# An aromatic helix face on a DUF7344 domain, read through one nanobody

## The target surface and the starting nanobody

The most distinctive feature of this site is a phenylalanine near the end of a helix, presented to the binder just before the chain turns into an acidic loop. It belongs to a DUF7344 domain-containing protein from the haloarchaeal genus *Halorussus*; the sequence studied may be one domain of a longer protein. The binder was a nanobody, a single antibody domain. All structures and outcomes here were computed, not measured: every statement about binding is a model's forecast, drawn from how favorable the modelled interface looked. Numbering is sequential along each chain.

Target sequence: MTDSRLDPILGALAHPRRIAVMRCLTSEYLPIPVPSFATYLALSLFADAEADDFEEFRSEVHDSLYHVHLPILAEAGIVDYDPDLADGVIDEGPEFETAVALLEASE

Starting nanobody sequence: QVQLVESGGGLVQAGGSLRLSCAASGFTSIPTAMAWYRQAPGKEREWVAAIWISRGLTKYADSVKGRFTISRDNAKNTVYLQMNSLKPEDTAVYYCYVFDGREYWGQGTQVTVSA

Predicted structure:
């Protein structure tokens, strides 16, 4: 049985990088600046990455976070994020608690 | 209040060794990872090494692999960078880095390797 109002949230969480984003966000005090969060996310992911160049890895993580993953999470209402602000912050969106509950239920 | 204090820098001849220390205090929890960065004159700051504290995992930039070792003293909340076989190219200000809700940088310690 599926709840169709959850479909946008489940779609936004259907990617390993976005799950990692959510896990890092739940461990941090929000709001958080995007560049600071990107470095934290990159460090968390780098531990298990095959990459050997951290600055290249962090740049990729930052670019995909800014251009792909945060916009998807924001469109689903999970985060509050303005892609037009270069030094913007990430805050909770109206669906943040729902997304966290869904991730906790799937563990 | 969060503080990162580096020490152990200095002047050394090529082929020599130095040991850097980073004492961390004021964090509300054990950081996931601590890292060393360096910045040479006229260059951008670059990552050198990191340690993932609870996992005991370490990683190094290619330019320092086999020569540098990052380690931690669990009892003192201090991270070390043992630098062996130093080259003039290692000359830089070395910075300790931690993320805990935001980025924290130490003041830096100068390492100078003479030919």
């Amino acid at each position: 049985m599926t709840d169709s109002r959850l479909d946008p949230i489940l779609g936004a969480l259907a990617h390993p990088r976005r799950i990692a984003v959510m896990r890092c966000l739940t461990s941090e005090y929000l709001p958080i600046p995007v560049p600071s969060f990107a470095t934290y996310l990159a460090l968390s992911l780098f531990a298990d990455a095959e990459a050997d160049d951290f600055e290249e890895f962090r740049s990729e993580v930052h670019d995909s976070l800014y251009h792909v993953h945060l916009p998807i999470l924001a469109e689903a209402g999970i985060v509050d994020y303005d892609p037009d602000l270069a030094d913007g912050v990430i805050d909770e969106g109206p669906e943040f608690e729902t997304a966290v509950a869904l991730l906790e239920a799937s563990e | 209040q969060v503080q990162l204090v580096e020490s152990g820098g200095g002047l050394v001849q090529a082929g020599g060794s130095l040991r850097l220390s980073c004492a961390a205090s004021g964090f509300t929890s054990i950081p996931t990872a601590m890292a060393w960065y360096r910045q040479a004159p006229g260059k951008e700051r670059e990552w050198v090494a990191a340690i993932w504290i609870s996992r005991g995992l370490t990683k190094y930039a290619d330019s320092v692999k086999g020569r540098f070792t990052i380690s931690r003293d669990n009892a003192k909340n201090t991270v070390y960078l043992q630098m062996n076989s130093l080259k003039p190219e290692d000359t830089a200000v070395y910075y300790c880095y931690v993320f805990d809700g935001r980025e924290y940088w130490g003041q830096g310690t100068q390492v100078t390797v003479s030919a």

The phenylalanine is target F46. Target S36, T39, Y40, L43, A47 and D48 share its helical part of the site, A49 to D53 form the loop, and F54, E55 and R58 lie on the helix beyond. The site therefore combines greasy and aromatic side chains with a cluster of acids.

In the starting pose, binder W47 and W52 packed against F46, and W52 also hydrogen-bonded to the backbone of target L43. Binder K59 reached the backbone of target F46 and A49, while R55 paired with target D48. From CDR3, binder Y97 lay on target T39 and L43, and F99 on target E28, I32, S36 and Y40. Each variant below was compared with the reference, meaning the best design up to that point.

## CDR2 over F46, A47 and D48

The variant R55I/K59V was strongly disfavored by the calculation, and the reference was kept. Binder R55 had formed a salt bridge with target D48, and K59 had hydrogen-bonded to the backbone of F46 and A49. The model found no reliable placement for the variant, so its new contacts are unknown. Both substitutions exchanged a positive charge for a greasy side chain, a likely handicap beside acids, but the pair cannot be separated.

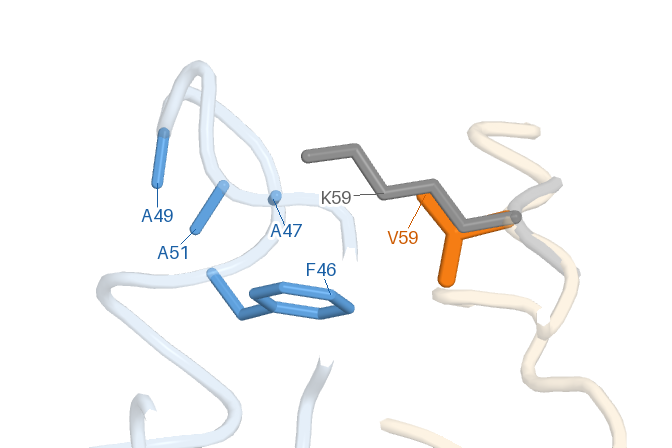
K59V laid onto the earlier design's pose, with the old side chain gray, the new one orange, and target F46, A47, A49 and A51 blue. Only one of the repeated predictions is pictured each time, with dashes for its possible hydrogen bonds; some don't hold up in repeat predictions, and the text doesn't count them.

With K59L/F99T, computed binding went down sharply; the reference did not change. Leucine kept some bulk beside target F46 but could not replace the hydrogen bonds of K59. Threonine removed the aromatic ring that F99 had placed against target E28, I32, S36 and Y40. Either loss could plausibly have hurt, and no dependable pose emerged to apportion them.

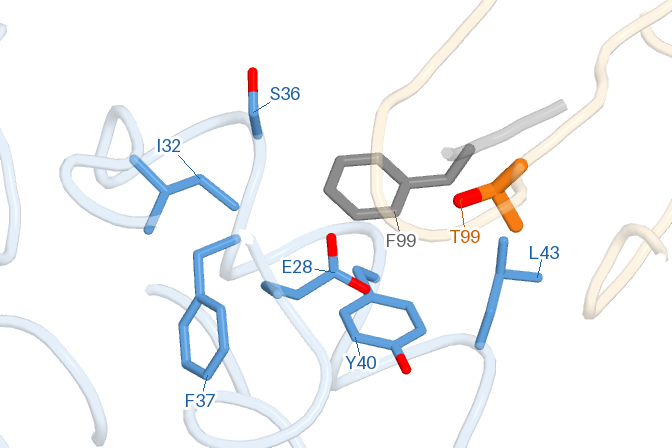
F99T laid onto the earlier design's pose, with target E28, I32, S36, F37, Y40 and L43.

W52F, a single substitution, was expected to reduce affinity greatly, so W52 stayed in the reference. This tryptophan had packed on target L43, F46 and A47 while its side chain hydrogen-bonded to the L43 backbone. Phenylalanine is aromatic too, but smaller and unable to form that hydrogen bond, which probably accounts for part of the penalty. The variant's own pose was too uncertain to confirm this.

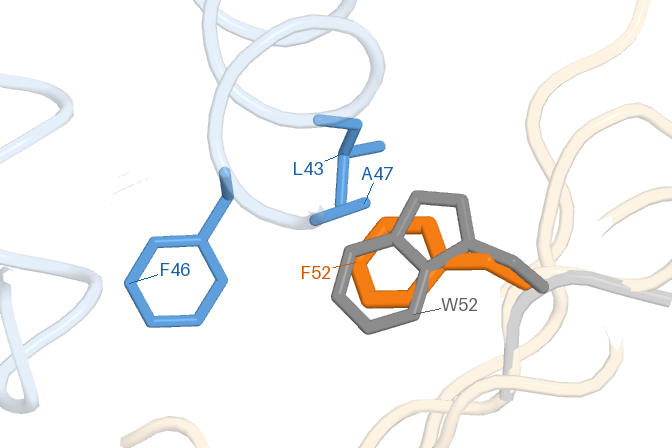
Close-up of W52F with target L43, F46 and A47.

## CDR3 beside S36 and T39

The modelled interaction got weaker with E103G, and the reference remained in place. Binder E103 had made only glancing contact with target S36 and T39. Glycine took away the whole side chain, including its negative charge, yet such light contacts do not fully explain the drop, and the variant had no trustworthy pose.

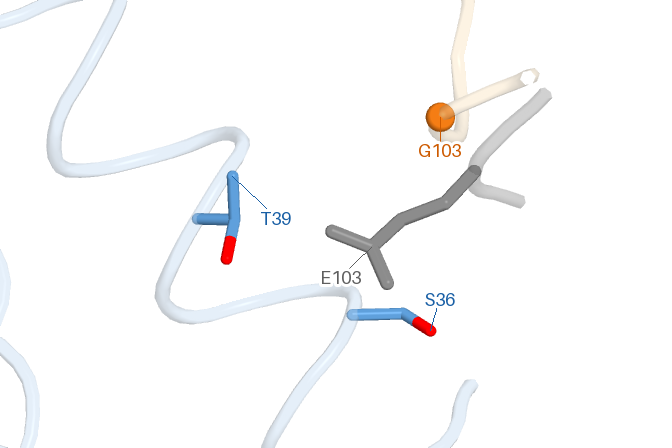
E103G laid onto the earlier design's pose, with target S36 and T39.

Y97R/D100F was heavily disfavored by the calculation and was not carried forward. Binder Y97 had packed on target T39 and L43, whereas D100 had merely brushed target E28. Arginine put a charge where an aromatic ring had met a partly greasy surface, a probable mismatch. Since D100F came with it and the pose was unresolved, the blame cannot be assigned.

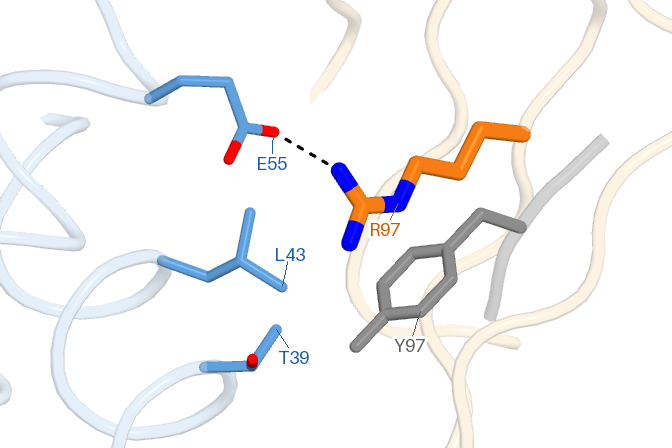
Close-up of Y97R with target T39, L43 and E55.

E103F was also expected to reduce affinity, and E103 was retained. The position was the one emptied by E103G, again starting from slight contact with target S36 and T39. Here a large aromatic group replaced the acid, so bulk alone did not compensate in the prediction. The two variants share the loss of a negative charge, which may matter, although the contacts seen so far did not show why.

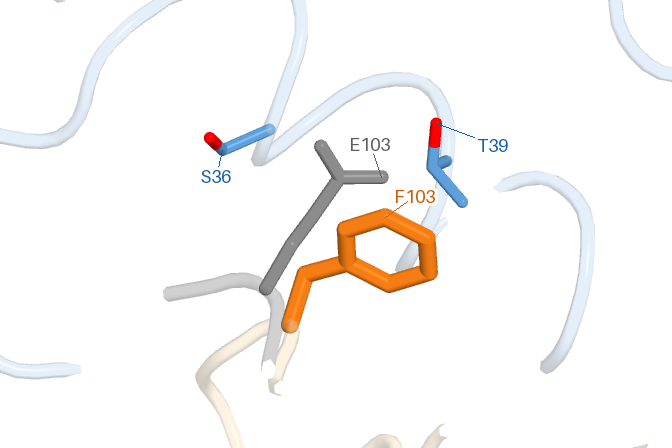
E103F laid onto the earlier design's pose, with target S36 and T39.

## CDR2 and CDR3 on either side of L43

For W52F/F99Q, computed binding went down, and the reference stood. W52F repeated a substitution already tested alone, giving up the tryptophan's hydrogen bond to the L43 backbone. F99Q exchanged a greasy ring for a polar side chain near target I32 and Y40, which was probably unhelpful. With no settled pose, the separate effect of F99Q remains unknown.

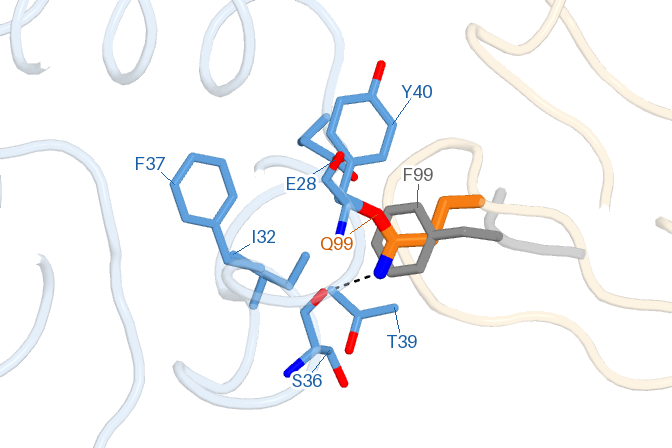
Close-up of F99Q with target E28, I32, S36, F37, T39 and Y40.

L57I/K59V brought a large predicted loss of affinity, leaving the reference as it was. Binder L57 had packed on target A47, and isoleucine is similarly greasy, differing mainly in shape. K59V again removed a positively charged side chain that had hydrogen-bonded to the target backbone. That looks like the more serious change, but the combined test cannot prove it, and the model offered no firm pose.

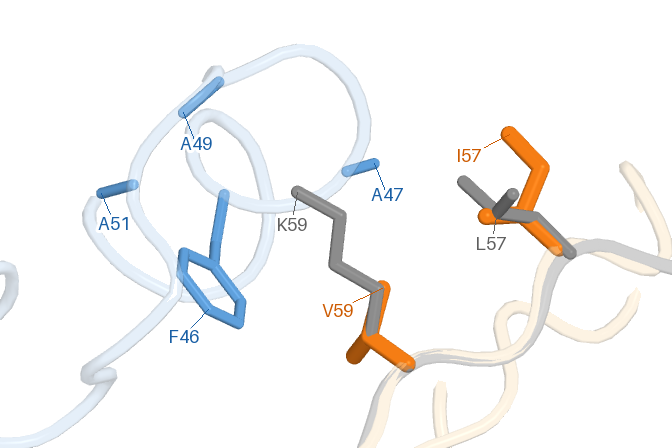
L57I and K59V laid onto the earlier design's pose, with target F46, A47, A49 and A51.

G101R/E103R made the modelled interaction much weaker, so neither substitution was kept. Binder G101 had used its backbone to hydrogen-bond to target E28, and E103 had touched target S36 and T39. Two bulky positive side chains replaced a glycine and an acid. The reversal of charge at position 103 is one plausible cause, the added bulk at 101 another; without a reliable pose they could not be told apart.

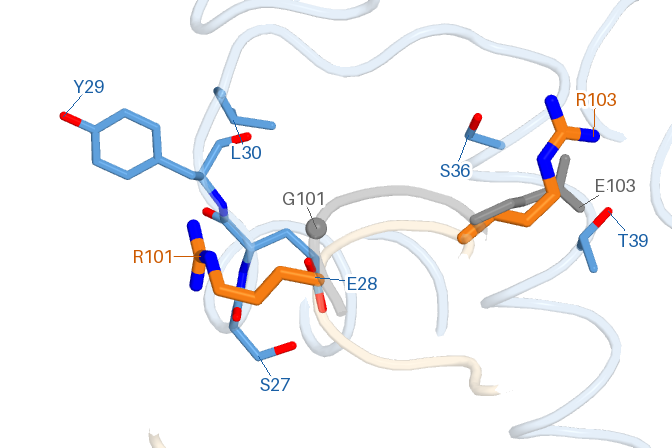
G101R and E103R laid onto the earlier design's pose, with target S27, E28, Y29, L30, S36 and T39.

## K59 and R55 near the acidic loop

K59D, tested alone, was strongly disfavored by the calculation, and the lysine stayed. In the reference its side chain had hydrogen-bonded to the backbone of target F46 and A49 and packed on F46. Aspartate is shorter and negatively charged, so it probably suffered from the acids nearby, target D48, D52 and D53 among them. The variant's placement was not predicted with confidence.

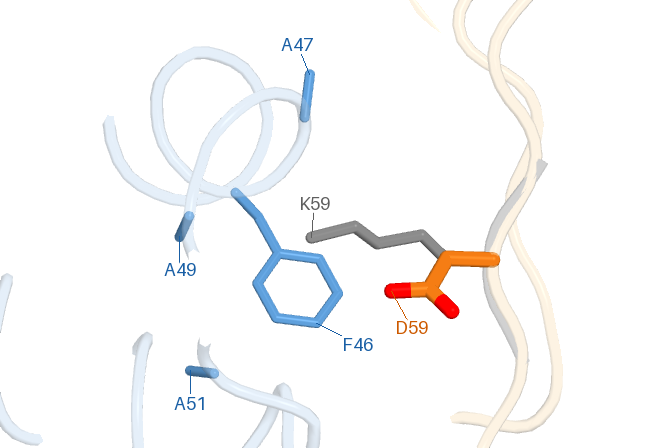
K59D laid onto the earlier design's pose, with target F46, A47, A49 and A51.

R55Y/K59V was expected to reduce affinity greatly; the reference was unaltered. Tyrosine is polar and aromatic but cannot supply the positive charge with which R55 had met target D48. K59V removed a second positive charge. The combined loss is a reasonable explanation, though the two contributions were not resolved and no secure pose was obtained.

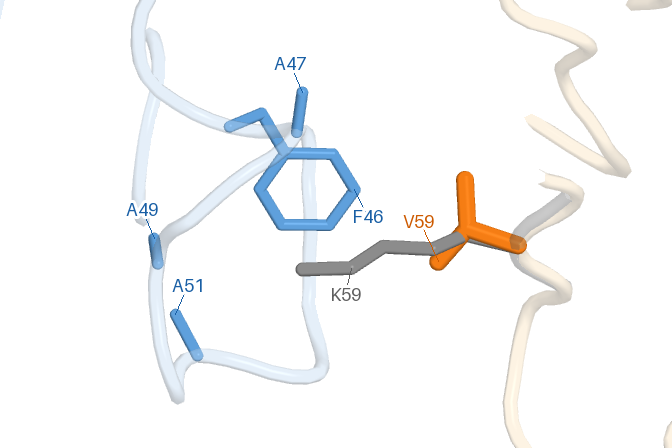
K59V laid onto the earlier design's pose, with target F46, A47, A49 and A51.

With K59W, again a lone substitution, computed binding fell steeply, and the reference held. Tryptophan might have seemed suited to packing on target F46, but it lacks the lysine's positive charge and flexible reach. Together with K59D, this result suggests that neither aromatic bulk nor polarity alone was enough at this position. The new contacts could not be read from the uncertain model.

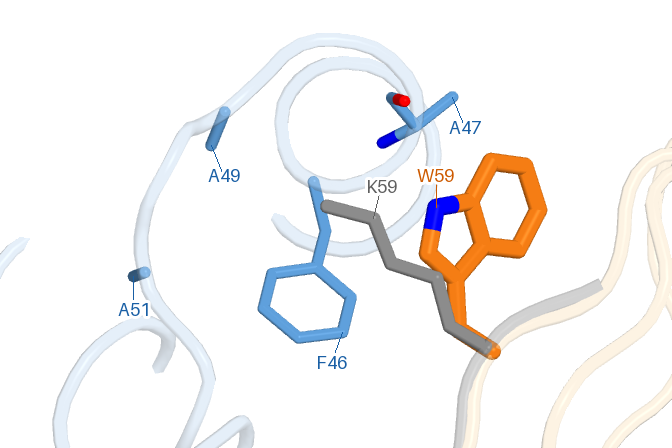
K59W laid onto the earlier design's pose, with target F46, A47, A49 and A51.

K59F/G101A produced a much weaker modelled interaction and was set aside. Phenylalanine could offer a ring to target F46 but no hydrogen bond to the backbone of F46 or A49. G101A added only a methyl group where the binder's backbone had bonded to target E28. The lysine's loss is the likelier cause given K59D and K59W, but G101A was not isolated.

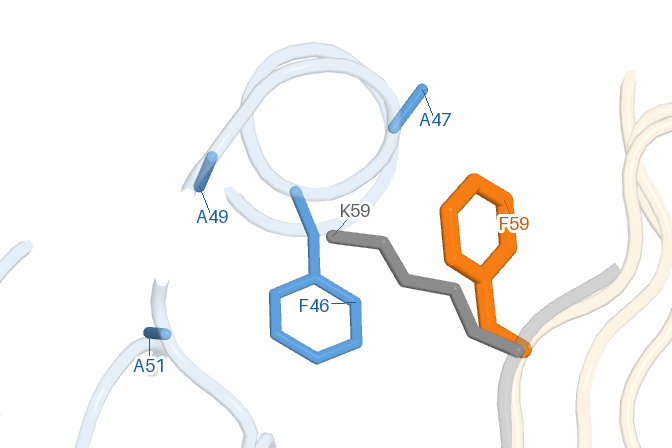
K59F laid onto the earlier design's pose, with target F46, A47, A49 and A51.

## The tip of CDR3

Y97T was disfavored by the calculation, and the tyrosine was retained. Its ring had packed on target T39 and L43. Threonine is much smaller and has no ring, so it probably covered less of this surface, although the model did not place the variant dependably.

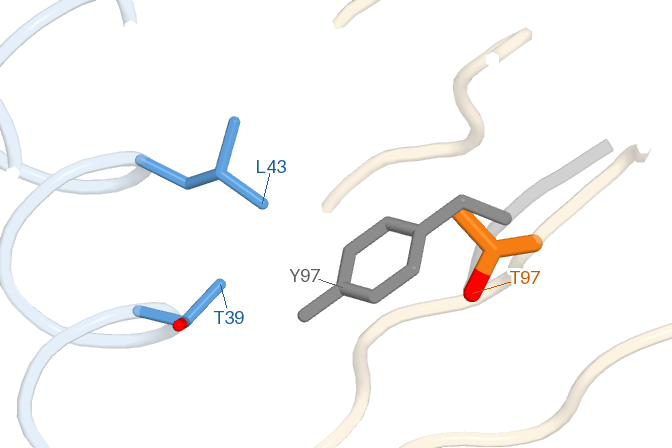
Close-up of Y97T with target T39 and L43.

D100E was expected to enhance affinity, and it became the new reference. The aspartate had only grazed target E28, and the glutamate made no steady contact with the target. Meanwhile, binder F99 gained packing on target L43 and lost it on S36. The substitution kept the charge and lengthened the side chain slightly; its benefit may have come through this shift in F99, but the contacts do not settle the matter.

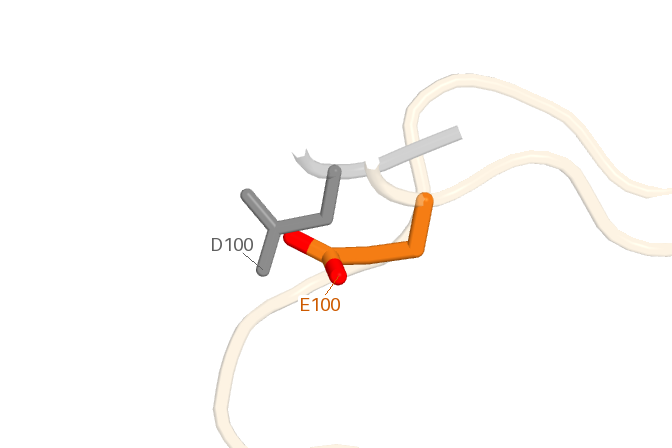
Close-up of D100E, where no target residue is close enough to be drawn.

Y97Q, built on the D100E reference, sent computed binding sharply down and was not adopted. In this reference Y97 touched target T39, L43 and R58 only lightly. Glutamine is polar and lacks a ring, which probably made it a poor neighbor for L43. The prediction gave no clear pose for the variant.

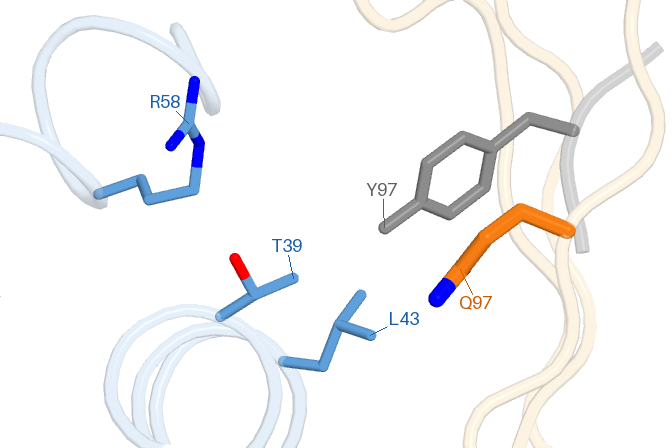
Close-up of Y97Q with target T39, L43 and R58.

Y97W/G101S was strongly favored by the calculation and became the reference. Binder W97 packed on target T39, L43 and F54, where Y97 had made only light contact. S101, like G101 before it, just touched target S36. Binder T32 also gained packing on L43, while K59 lost a hydrogen bond to the A51 backbone and E103 lost packing on T39. The larger aromatic surface at 97 is the likeliest source of the gain, but G101S was never tested apart from it.

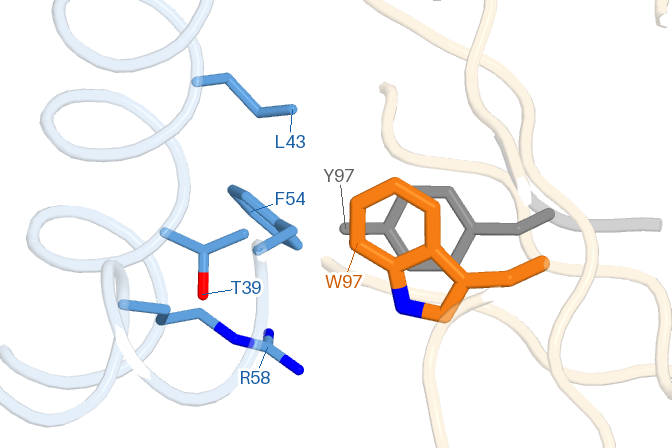
Close-up of Y97W with target T39, L43, F54 and R58.

## CDR1 and CDR2 around Y40, A47 and D48

R55Y was expected to reduce affinity greatly, and the reference retained its arginine. Tested here without a partner, the substitution replaced the salt bridge to target D48 with a faint touch on target A47. Loss of that charge pairing is the simplest explanation.

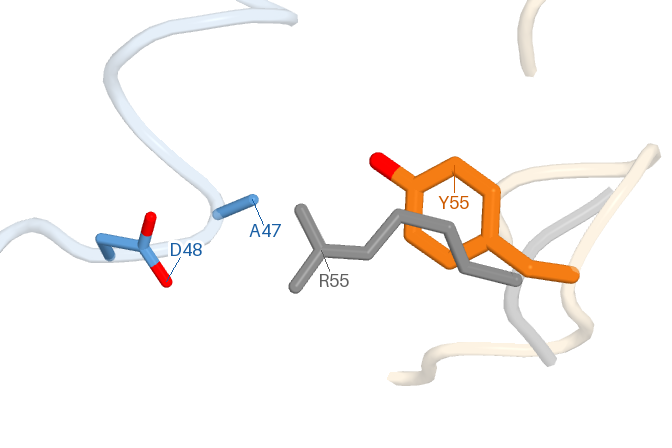
Close-up of R55Y with target A47 and D48.

T32S/L57V made the modelled interaction far weaker, and the reference was kept. Binder T32 had packed on target Y40 and L43, but S32 only skimmed Y40; L57 had packed on A47, which V57 hardly met. K59 regained a hydrogen bond to the A51 backbone, evidently without compensating. Both new side chains were smaller, so lost greasy contact is a fair inference, with the shares unknown.

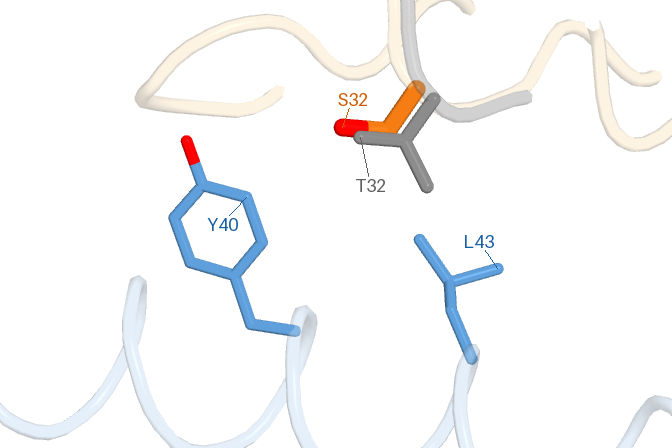
Close-up of T32S with target Y40 and L43.

## The complete interface

The best design overall carried Y97W, D100E and G101S, and was predicted to bind far better than the starting nanobody.

Final nanobody sequence: QVQLVESGGGLVQAGGSLRLSCAASGFTSIPTAMAWYRQAPGKEREWVAAIWISRGLTKYADSVKGRFTISRDNAKNTVYLQMNSLKPEDTAVYYCWVFESREYWGQGTQVTVSA

In its confidently modelled pose, binder W47, W52 and K59 surrounded target F46, R55 paired with D48, and W97 spanned T39, L43 and F54. Binder F99 packed on T39, Y40 and L43, and E103 formed a salt bridge with target R58.

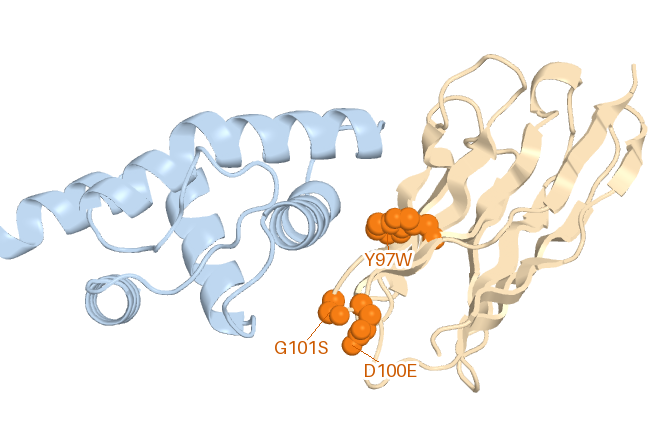
The whole final complex, with the target pale blue, the binder pale orange, and the side chains that differ from the start shown as orange spheres.

## What this target wants from a binder

The predictions favored a large aromatic side chain at binder position 97, facing target T39, L43 and F54. Threonine and glutamine each did worse alone, and arginine did worse in company. Tryptophan was best, with the reservation that G101S accompanied it. At position 52, tryptophan was favored for combining packing on L43, F46 and A47 with a side-chain hydrogen bond; phenylalanine alone was a costly replacement.

Positive charge suited the acidic edge. Arginine at 55 matched target D48, and its replacement by tyrosine alone was heavily penalized. Lysine at 59 was favored over both aspartate and tryptophan in single tests; the greasy replacements also lost, but always alongside another edit. An acid was preferred at 103, where the final pose paired it with target R58, and glutamate was modestly safer ground than aspartate at 100, for reasons the contacts left open.

The evidence is thinner elsewhere. Threonine at 32, leucine at 57 and phenylalanine at 99 fit the greasy surface around Y40, L43 and A47, but their replacements were tested only in combination. On these predictions, a binder should avoid giving up positive charge beside D48 and the acidic loop, and avoid small or polar side chains where CDR3 meets L43.